# Redesigning a three-helix minibinder against a Streptomyces GPP34 family phosphoprotein

The target here is a GPP34 family phosphoprotein from Streptomyces, and the sequence shown may be only one domain of it. The binder is a 66-residue minibinder made of three helices. Both the structures and the outcomes are computed, not measured: every effect on binding comes from how a structure prediction model scores the interface.

Target sequence: MSEPRSSTSPRILGIYLNDHLAGATAGTQLARRTAREHRQAPFGGDLEDLAVQIMEDRQALLTVMADLEVPVRRYKVYGGWLGEKAGRLKPNGRLRRRSGLSTVLELESLRIGVEGKALLWHSLLAAAGEDPRLDPDRLTELLDRARRQRATLASLHETAATTMFSPGRTEPREAVVGT

Starting design: MTEEQKFYVGVLEYVLELAENSEEKDSPGNKALRKLARYLIELVKEGSEEAIMIAREAYGFIKENQ

The predicted pose of the binder on its target:
């Protein structure tokens, strides 16, 4: 009778997955906000679909963590959430103004997050050969979805950047909250 | 403070407490989160509608992710 094998150090795996969960939490909130802000744009439907998929992918990560018996570090989850919300405030507590640059930077941040998610799925898929708690068919599906999300974000970023740099455009009117 | 302000100060203090009790208390990310939580607490105490909205959403998020 053979026993199941666990090949990954619990401490290292816990740090890795929780850092990705913090990023996924911030990314989910950013995707929802970006979709809401562009509901009336021609690409608003694409952003809404992305926001739903990104939320579903965060839930998938939580399921993987449960299957691997990796506890959630709640302060990282809540920290990711709060950090995204607070980035919208000026020091006096009022909302920062948006500009065309805000859209470009938001799409860049989302794309970076999706790249990180793709690397996460790839790493877990590589580990699935040694850990039967990981479902390689599901991880492959998640990886393929992340690659499609990346392609969508790259296209939207090109459109947003082209609009920002069109002839007759001047400097961006407002930057994201600095530290 | 109103009862609403007191409640949401409590929600943000819960997040602050989680960060303070973490094994990673001295990490830069933990320190940044604690500064953020204290900043939002002061804004809620001052009656900032934006900070109260953020705290209300945080409460809903915490309930969903308990």
């Amino acid at each position: 009778m053979s026993e199941p094998r666990s090949s990954t150090s619990p401490r290292i795996l816990g740090i890795y997955l929780n850092d990705h969960l913090a990023g996924a939490t911030a990314g989910t909130q950013l995707a929802r906000r970006t979709a809401r802000e562009h509901r009336q744009a021609p690409f608003g439907g694409d952003l809404e679909d992305l926001a739903v998929q990104i939320m579903e992918d965060r839930q998938a990560l939580l399921t993987v963590m449960a299957d691997l018996e990796v506890p959630v570090r709640r302060y990282k989850v809540y920290g990711g959430w709060l950090g995204e919300k607070a980035g919208r405030l000026k020091p006096n507590g009022r909302l920062r103004r948006r500009s065309g640059l805000s859209t470009v930077l938001e799409l860049e941040s989302l794309r970076i997050g999706v790249e990180g998610k793709a690397l996460l799925w790839h790493s877990l898929l590589a580990a699935a050969g040694e850990d039967p708690r990981l479902d390689p068919d599901r991880l492959t599906e998640l990886l393929d979805r992340a690659r499609r999300q990346r392609a969508t974000l790259a296209s939207l970023h090109e459109t947003a950047a082209t609009t920002m740099f069109s002839p007759g455009r001047t400097e961006p009117r407002e930057a994201v909250v600095g530290t | 403070m109103t009862e609403e302000q007191k409640f949401y100060v409590g929600v943000l203090e819960y997040v602050l407490e989680l960060a303070e009790n973490s094994e990673e208390k001295d990490s830069p990310g933990n320190k940044a989160l604690r500064k953020l939580a204290r900043y939002l607490i002061e804004l809620v105490k001052e009656g900032s509608e934006e900070a109260i909205m953020i705290a209300r959403e945080a409460y809903g998020f915490i309930k969903e992710n308990q």

The starting design sits on a helical surface of the target that is rich in large side chains, chiefly Y75, Y78, W81 and L82, and reaches a neighboring loop around L89 to L95. Helix 1 of the binder places L12 against the target's L82 and L18 against Y78. Helix 2 lays L33, L36 and L40 along G79, L82 and A86, while the side chain of Y39 hydrogen-bonds to the backbone of K90 and P91. Helix 3 brings I54, E57, A58, F61 and I62 to the region around W81 and Y78.

Positive charge surrounds this greasy patch. The binder's E24 pairs with the target's K76, and its E57 pairs with K85. Each variant below is compared with the template, meaning the best design so far.

## V15->M + I62->T

V15, on helix 1, lightly touches the target's Y78 and L82. I62, near the end of helix 3, rests against Y78. This variant makes both replacements.

It is predicted to bind more weakly than the template, which stays as it was. The model doesn't settle on a reliable placement, so no new contacts can be read for M15 or T62. Threonine is more polar than isoleucine and may suit the side of Y78 less well, but the two replacements aren't separated here.

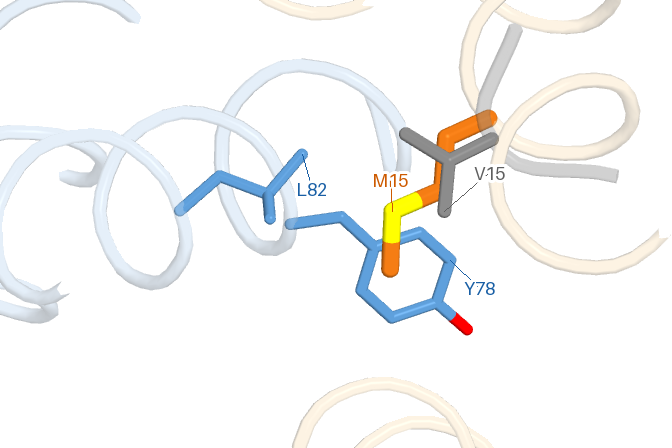
Close-up of V15->M, with the old side chain in gray, the new one in orange and the target's Y78 and L82 in blue. The close-ups each come from a single predicted structure, whose polar contacts are dashed; a bond that most other predictions lack is treated as absent in the text.

## L33->Q

L33 is on helix 2, where it contacts the target's G79. Glutamine is of similar length but polar.

The variant is predicted to bind about as tightly as the template, and L33 is kept. In the model, the side chain of Q33 hydrogen-bonds to the backbone of Y75 and contacts both Y75 and G79. A likely reading is that the new polar contact makes up for the lost greasy character.

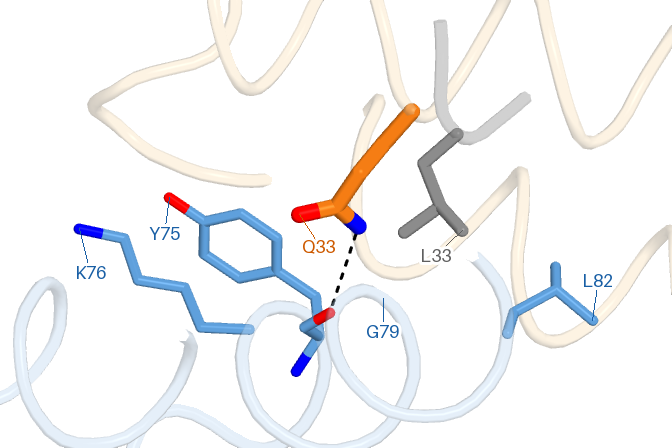
Close-up of L33->Q, with the target's Y75, K76, G79 and L82.

## L33->E + F61->P

This variant puts a negative charge at position 33, beside G79, and a proline at position 61 on helix 3. F61 has one of the widest footprints in the template, touching the target's T25, V77, Y78 and W81.

It is predicted to bind far more weakly, so neither replacement is carried forward. The interface is no longer placed with confidence, and new contacts can't be assigned. Proline removes the aromatic ring and also fits poorly within a helix, which may account for much of the damage, though the share due to E33 is unknown.

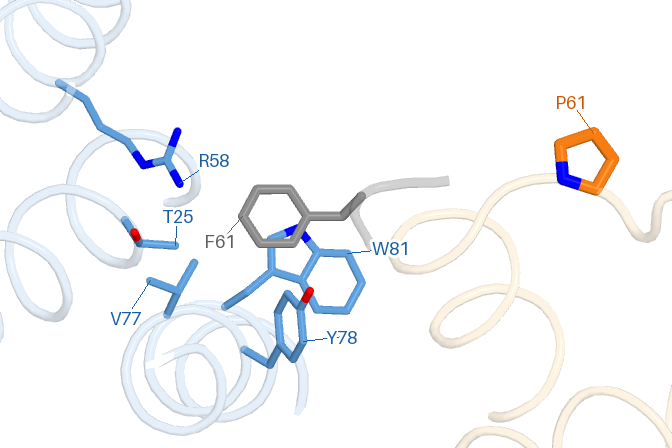
Close-up of F61->P, the variant laid onto the earlier design's pose, with the target's T25, R58, V77, Y78 and W81.

## E24->W + L43->F

E24 lies in the loop between helices 1 and 2. It hydrogen-bonds to the target's Y75, rests against that residue and forms a salt bridge with K76. L43, on helix 2, contacts G93 in the target's loop. Both become large aromatic residues.

The prediction is weaker binding, and the template doesn't change. No dependable contacts are available for W24 or F43. Tryptophan can't replace the negative charge that faces K76, which is a plausible part of the loss, but the effect of F43 can't be told apart from it.

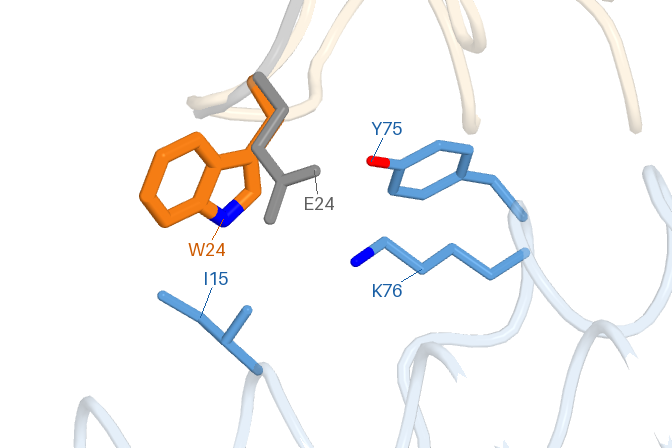
Close-up of E24->W, the variant laid onto the earlier design's pose, with the target's I15, Y75 and K76.

## E57->L + F61->H

Both positions are on helix 3. E57 lies against the target's W81 and forms a salt bridge with K85, while F61 covers T25, V77, Y78 and W81. Here the acid becomes greasy and the greasy ring becomes a more polar one.

This variant, too, is predicted to bind more weakly, and E57 and F61 both stay. Its modelled placement is too uncertain to show what L57 and H61 touch. The pair gives up a charge partner for K85 and some greasy character near W81, and either could contribute.

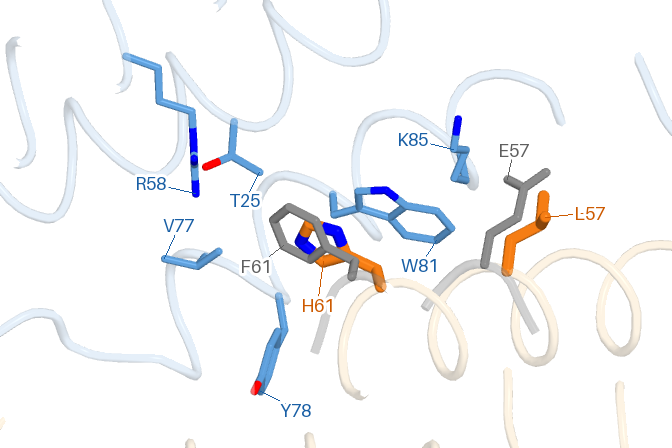
Close-up of F61->H and E57->L, with the target's T25, R58, V77, Y78, W81 and K85.

## V9->A + Q66->P

V9 is on helix 1 and has no steady contact with the target. Q66 is the last residue of the binder and only grazes the target's R74.

With both replacements, the variant is predicted to bind far more tightly. It becomes the template, so A9 and P66 are carried forward. A9 still has no steady contact, and P66 makes light contact with R74 and Y78. Elsewhere, the binder's A19 now meets Y75, and the backbone of N65 hydrogen-bonds to Y78. These are modest changes for so large a gain, so the contacts don't fully explain it, nor do they show which replacement matters more.

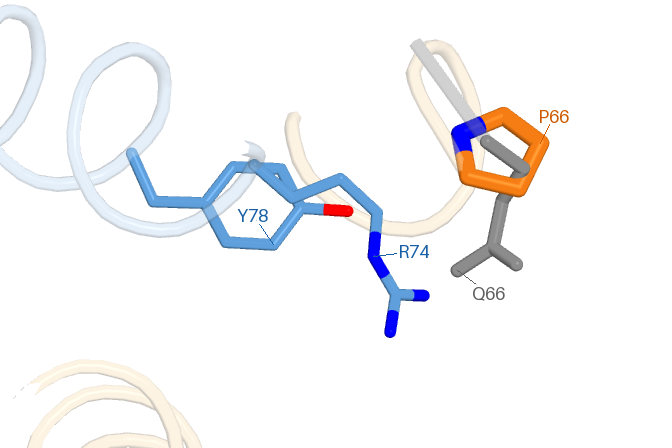
Close-up of Q66->P, with the target's R74 and Y78.

## E42->K

E42 is on helix 2 and has no steady contact with the target. The replacement reverses its charge.

Predicted binding is essentially unchanged, and the template keeps E42. K42 has no steady contact either, which fits a position where the side chain has little direct influence on the interface.

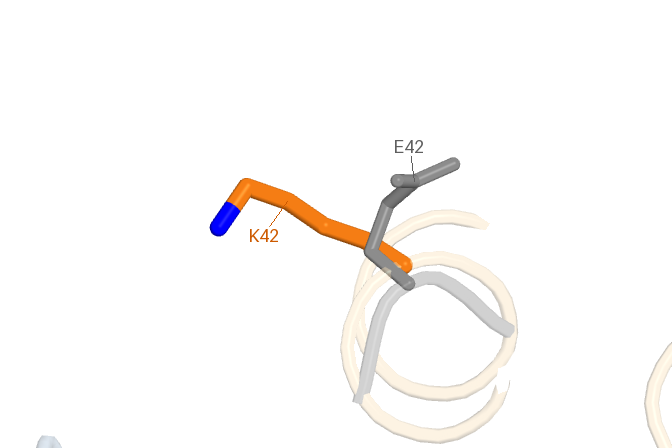
Close-up of E42->K, where no target residue is close enough to be drawn.

## L12->Q

L12, on helix 1, rests against the target's L82. Glutamine keeps a similar length but brings a polar end.

The variant is predicted to bind far more weakly, and L12 stays. No trustworthy contacts can be listed for Q12. The likely problem is polarity: a leucine on the target is a poor partner for an amide.

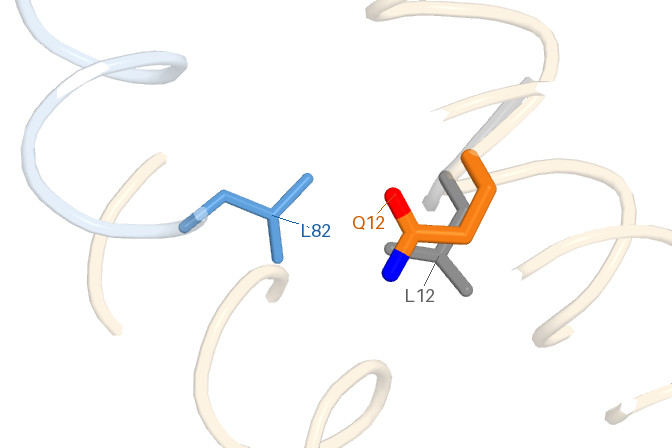
Close-up of L12->Q, with the target's L82.

## L12->Y

The same position now receives tyrosine, which is larger than leucine and aromatic. The residue it replaces still rests against the target's L82.

This variant is predicted to bind more tightly than the template and takes its place, carrying Y12 forward alongside A9 and P66. Y12 contacts L82 just as L12 did. Three contacts with Y75 disappear elsewhere: those of A19 and N30, and the hydrogen bond from E24. The broad ring may cover L82 better, enough to outweigh those losses.

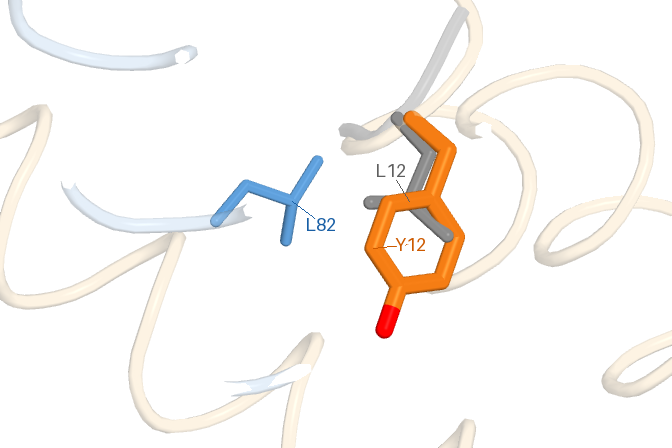
Close-up of L12->Y, with the target's L82.

## A58->L

A58 is on helix 3, against the target's W81. Leucine extends the side chain while keeping it nonpolar.

The prediction is again tighter binding, and L58 joins the template. The listed partner is still W81. A larger greasy side chain can bury more surface against that ring, which is the probable source of the gain.

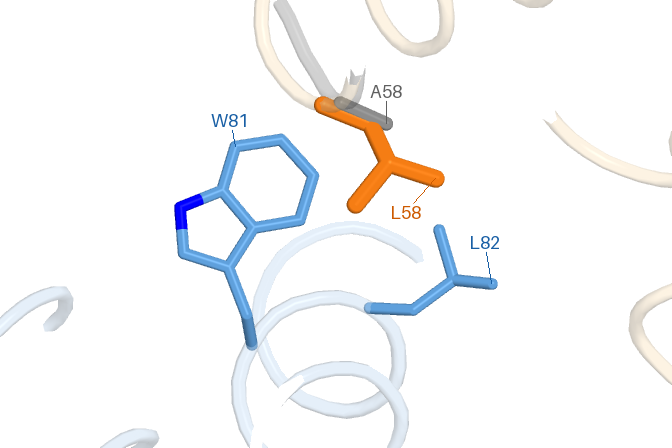
Close-up of A58->L, with the target's W81 and L82.

## L58->A + I62->V

This variant returns position 58 to alanine and trims I62, which rests against the target's Y78, to valine.

It is predicted to bind far more weakly, so L58 and I62 remain. A58 still meets W81 and V62 still meets Y78, but F61 loses its contact with T25. Less greasy bulk at position 58 is a reasonable explanation, given the gain when leucine was introduced, although this pair alone can't assign the loss.

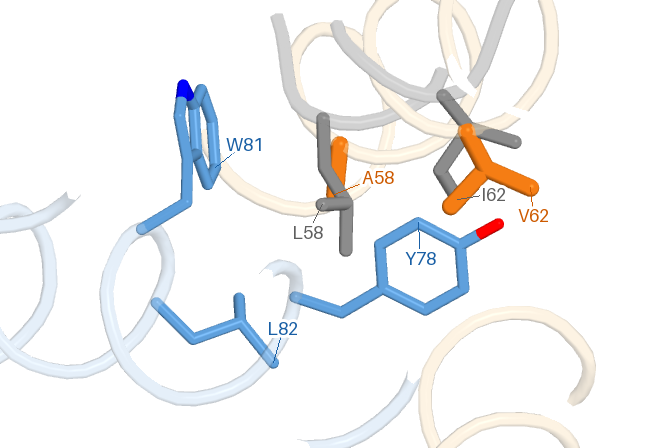
Close-up of L58->A and I62->V, with the target's Y78, W81 and L82.

## L18->M + F61->L

L18, on helix 1, contacts the target's R74 and Y78 in the current template. F61 still spans T25, V77, Y78 and W81. Both replacements are nonpolar, but leucine has no aromatic ring.

Predicted binding is far weaker, and the template is unchanged. M18 touches Y75 and Y78. L61 keeps Y78 and W81 but loses T25 and V77, while L58 gains contact with Y78. The narrower reach of L61 is a likely contributor, with the effect of M18 left open.

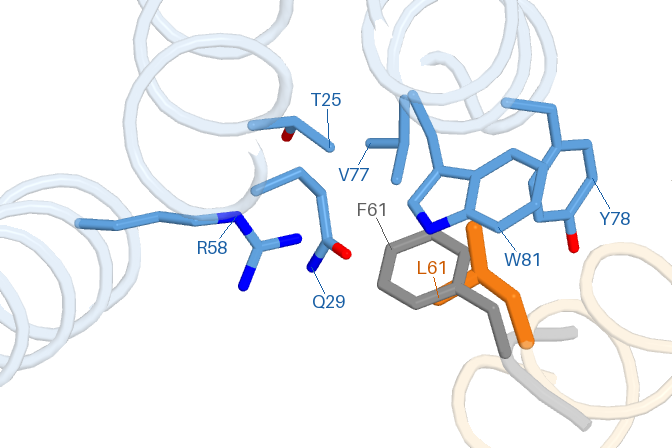
Close-up of F61->L, with the target's T25, Q29, R58, V77, Y78 and W81.

## N30->V

N30, at the start of helix 2, rests against the target's Y75. Valine is similar in size or smaller, and nonpolar.

The variant is predicted to bind about as well as the template, which keeps N30. V30 still meets Y75. Around it, E23 forms a salt bridge with the target's R73, E24 hydrogen-bonds to Y75 and E50 touches R94, while S22 loses its hydrogen bond to Y75. These shifts appear to bring no net benefit.

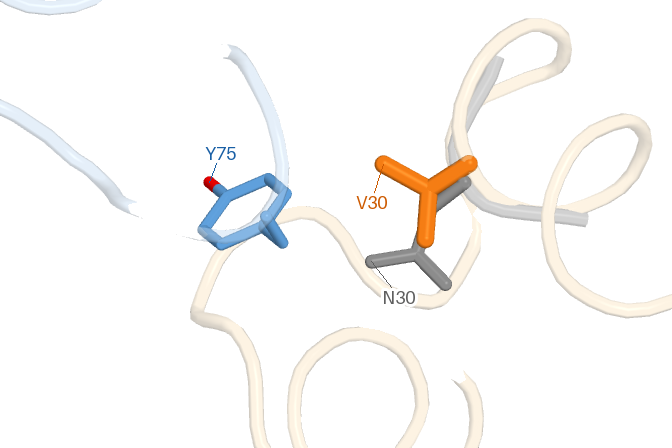
Close-up of N30->V, with the target's Y75.

## L58->V

L58 contacts the target's W81. Valine is also greasy, but shorter.

This single replacement is predicted to bind far more weakly, so L58 stays. V58 still touches W81. Y14 gains contact with Y78, E23 pairs with the target's R11 and E24 hydrogen-bonds to Y75, while V15 loses Y78. The extra polar contacts evidently don't compensate, and the shorter side chain probably fills the space by W81 less well.

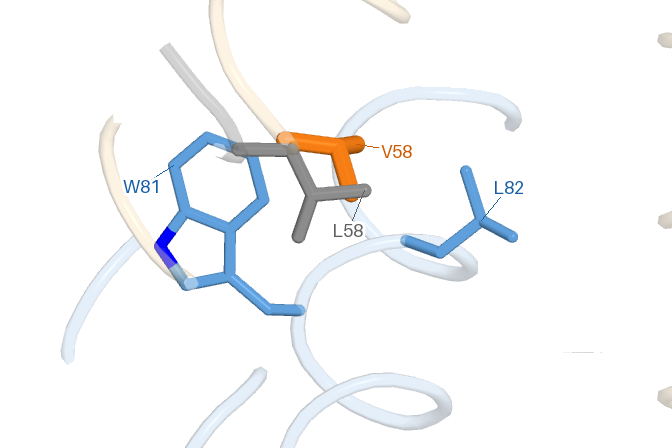
Close-up of L58->V, with the target's W81 and L82.

## I62->V

I62 rests against the target's Y78, and here valine replaces it alone.

The variant is predicted to bind with much the same strength, and the template keeps I62. V62 retains the contact with Y78. Both side chains are branched and nonpolar, so the small loss of bulk seems to be tolerated.

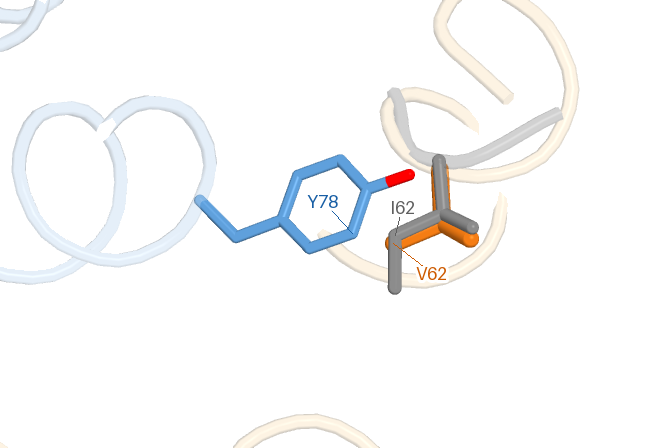
Close-up of I62->V, with the target's Y78.

## The final design

The best design carries V9->A, L12->Y, A58->L and Q66->P, and is predicted to bind far more tightly than the starting design.

Final design: MTEEQKFYAGVYEYVLELAENSEEKDSPGNKALRKLARYLIELVKEGSEEAIMIARELYGFIKENP

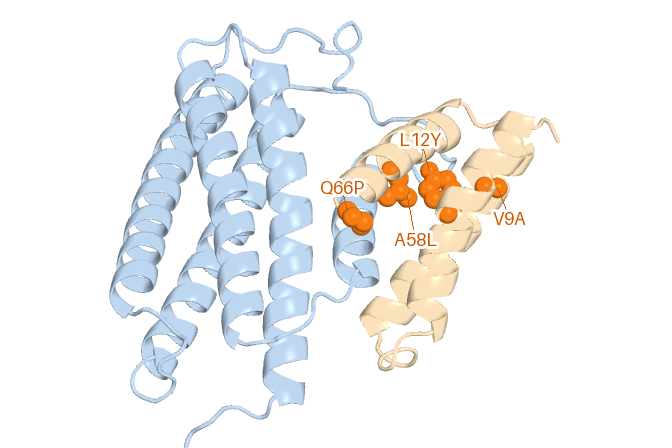
The whole final complex, with the target in pale blue, the binder in pale orange and the side chains that differ from the start as orange spheres.

## What this target wants from a binder

The predictions favor a greasy, well-filled surface over the target's Y78, W81 and L82. Position 12 calls for a large nonpolar or aromatic side chain facing L82: tyrosine is favored over leucine, and glutamine is strongly disfavored. Position 58 favors leucine against W81, with valine clearly worse alone and alanine worse both before leucine was introduced and in the later pair. At position 62, isoleucine and valine are about equal beside Y78; threonine is doubtful, having been tried only together with V15->M.

F61 appears to be an anchor. Proline, histidine and leucine all accompany weaker predicted binding, but always with a second replacement, so the case for phenylalanine is consistent rather than isolated.

Around the greasy center, acidic side chains suit the target's positive charges. Keeping E24 near K76 and E57 near W81 and K85 is the cautious choice, though each was replaced only as part of a pair. Positions 30 and 42 look tolerant, and 33 accepts leucine or glutamine. The joint gain from V9->A and Q66->P is worth keeping, but its cause remains open.

What to avoid is a polar side chain facing L82, a short one at position 58 beneath W81, and, more tentatively, the loss of the aromatic ring at position 61.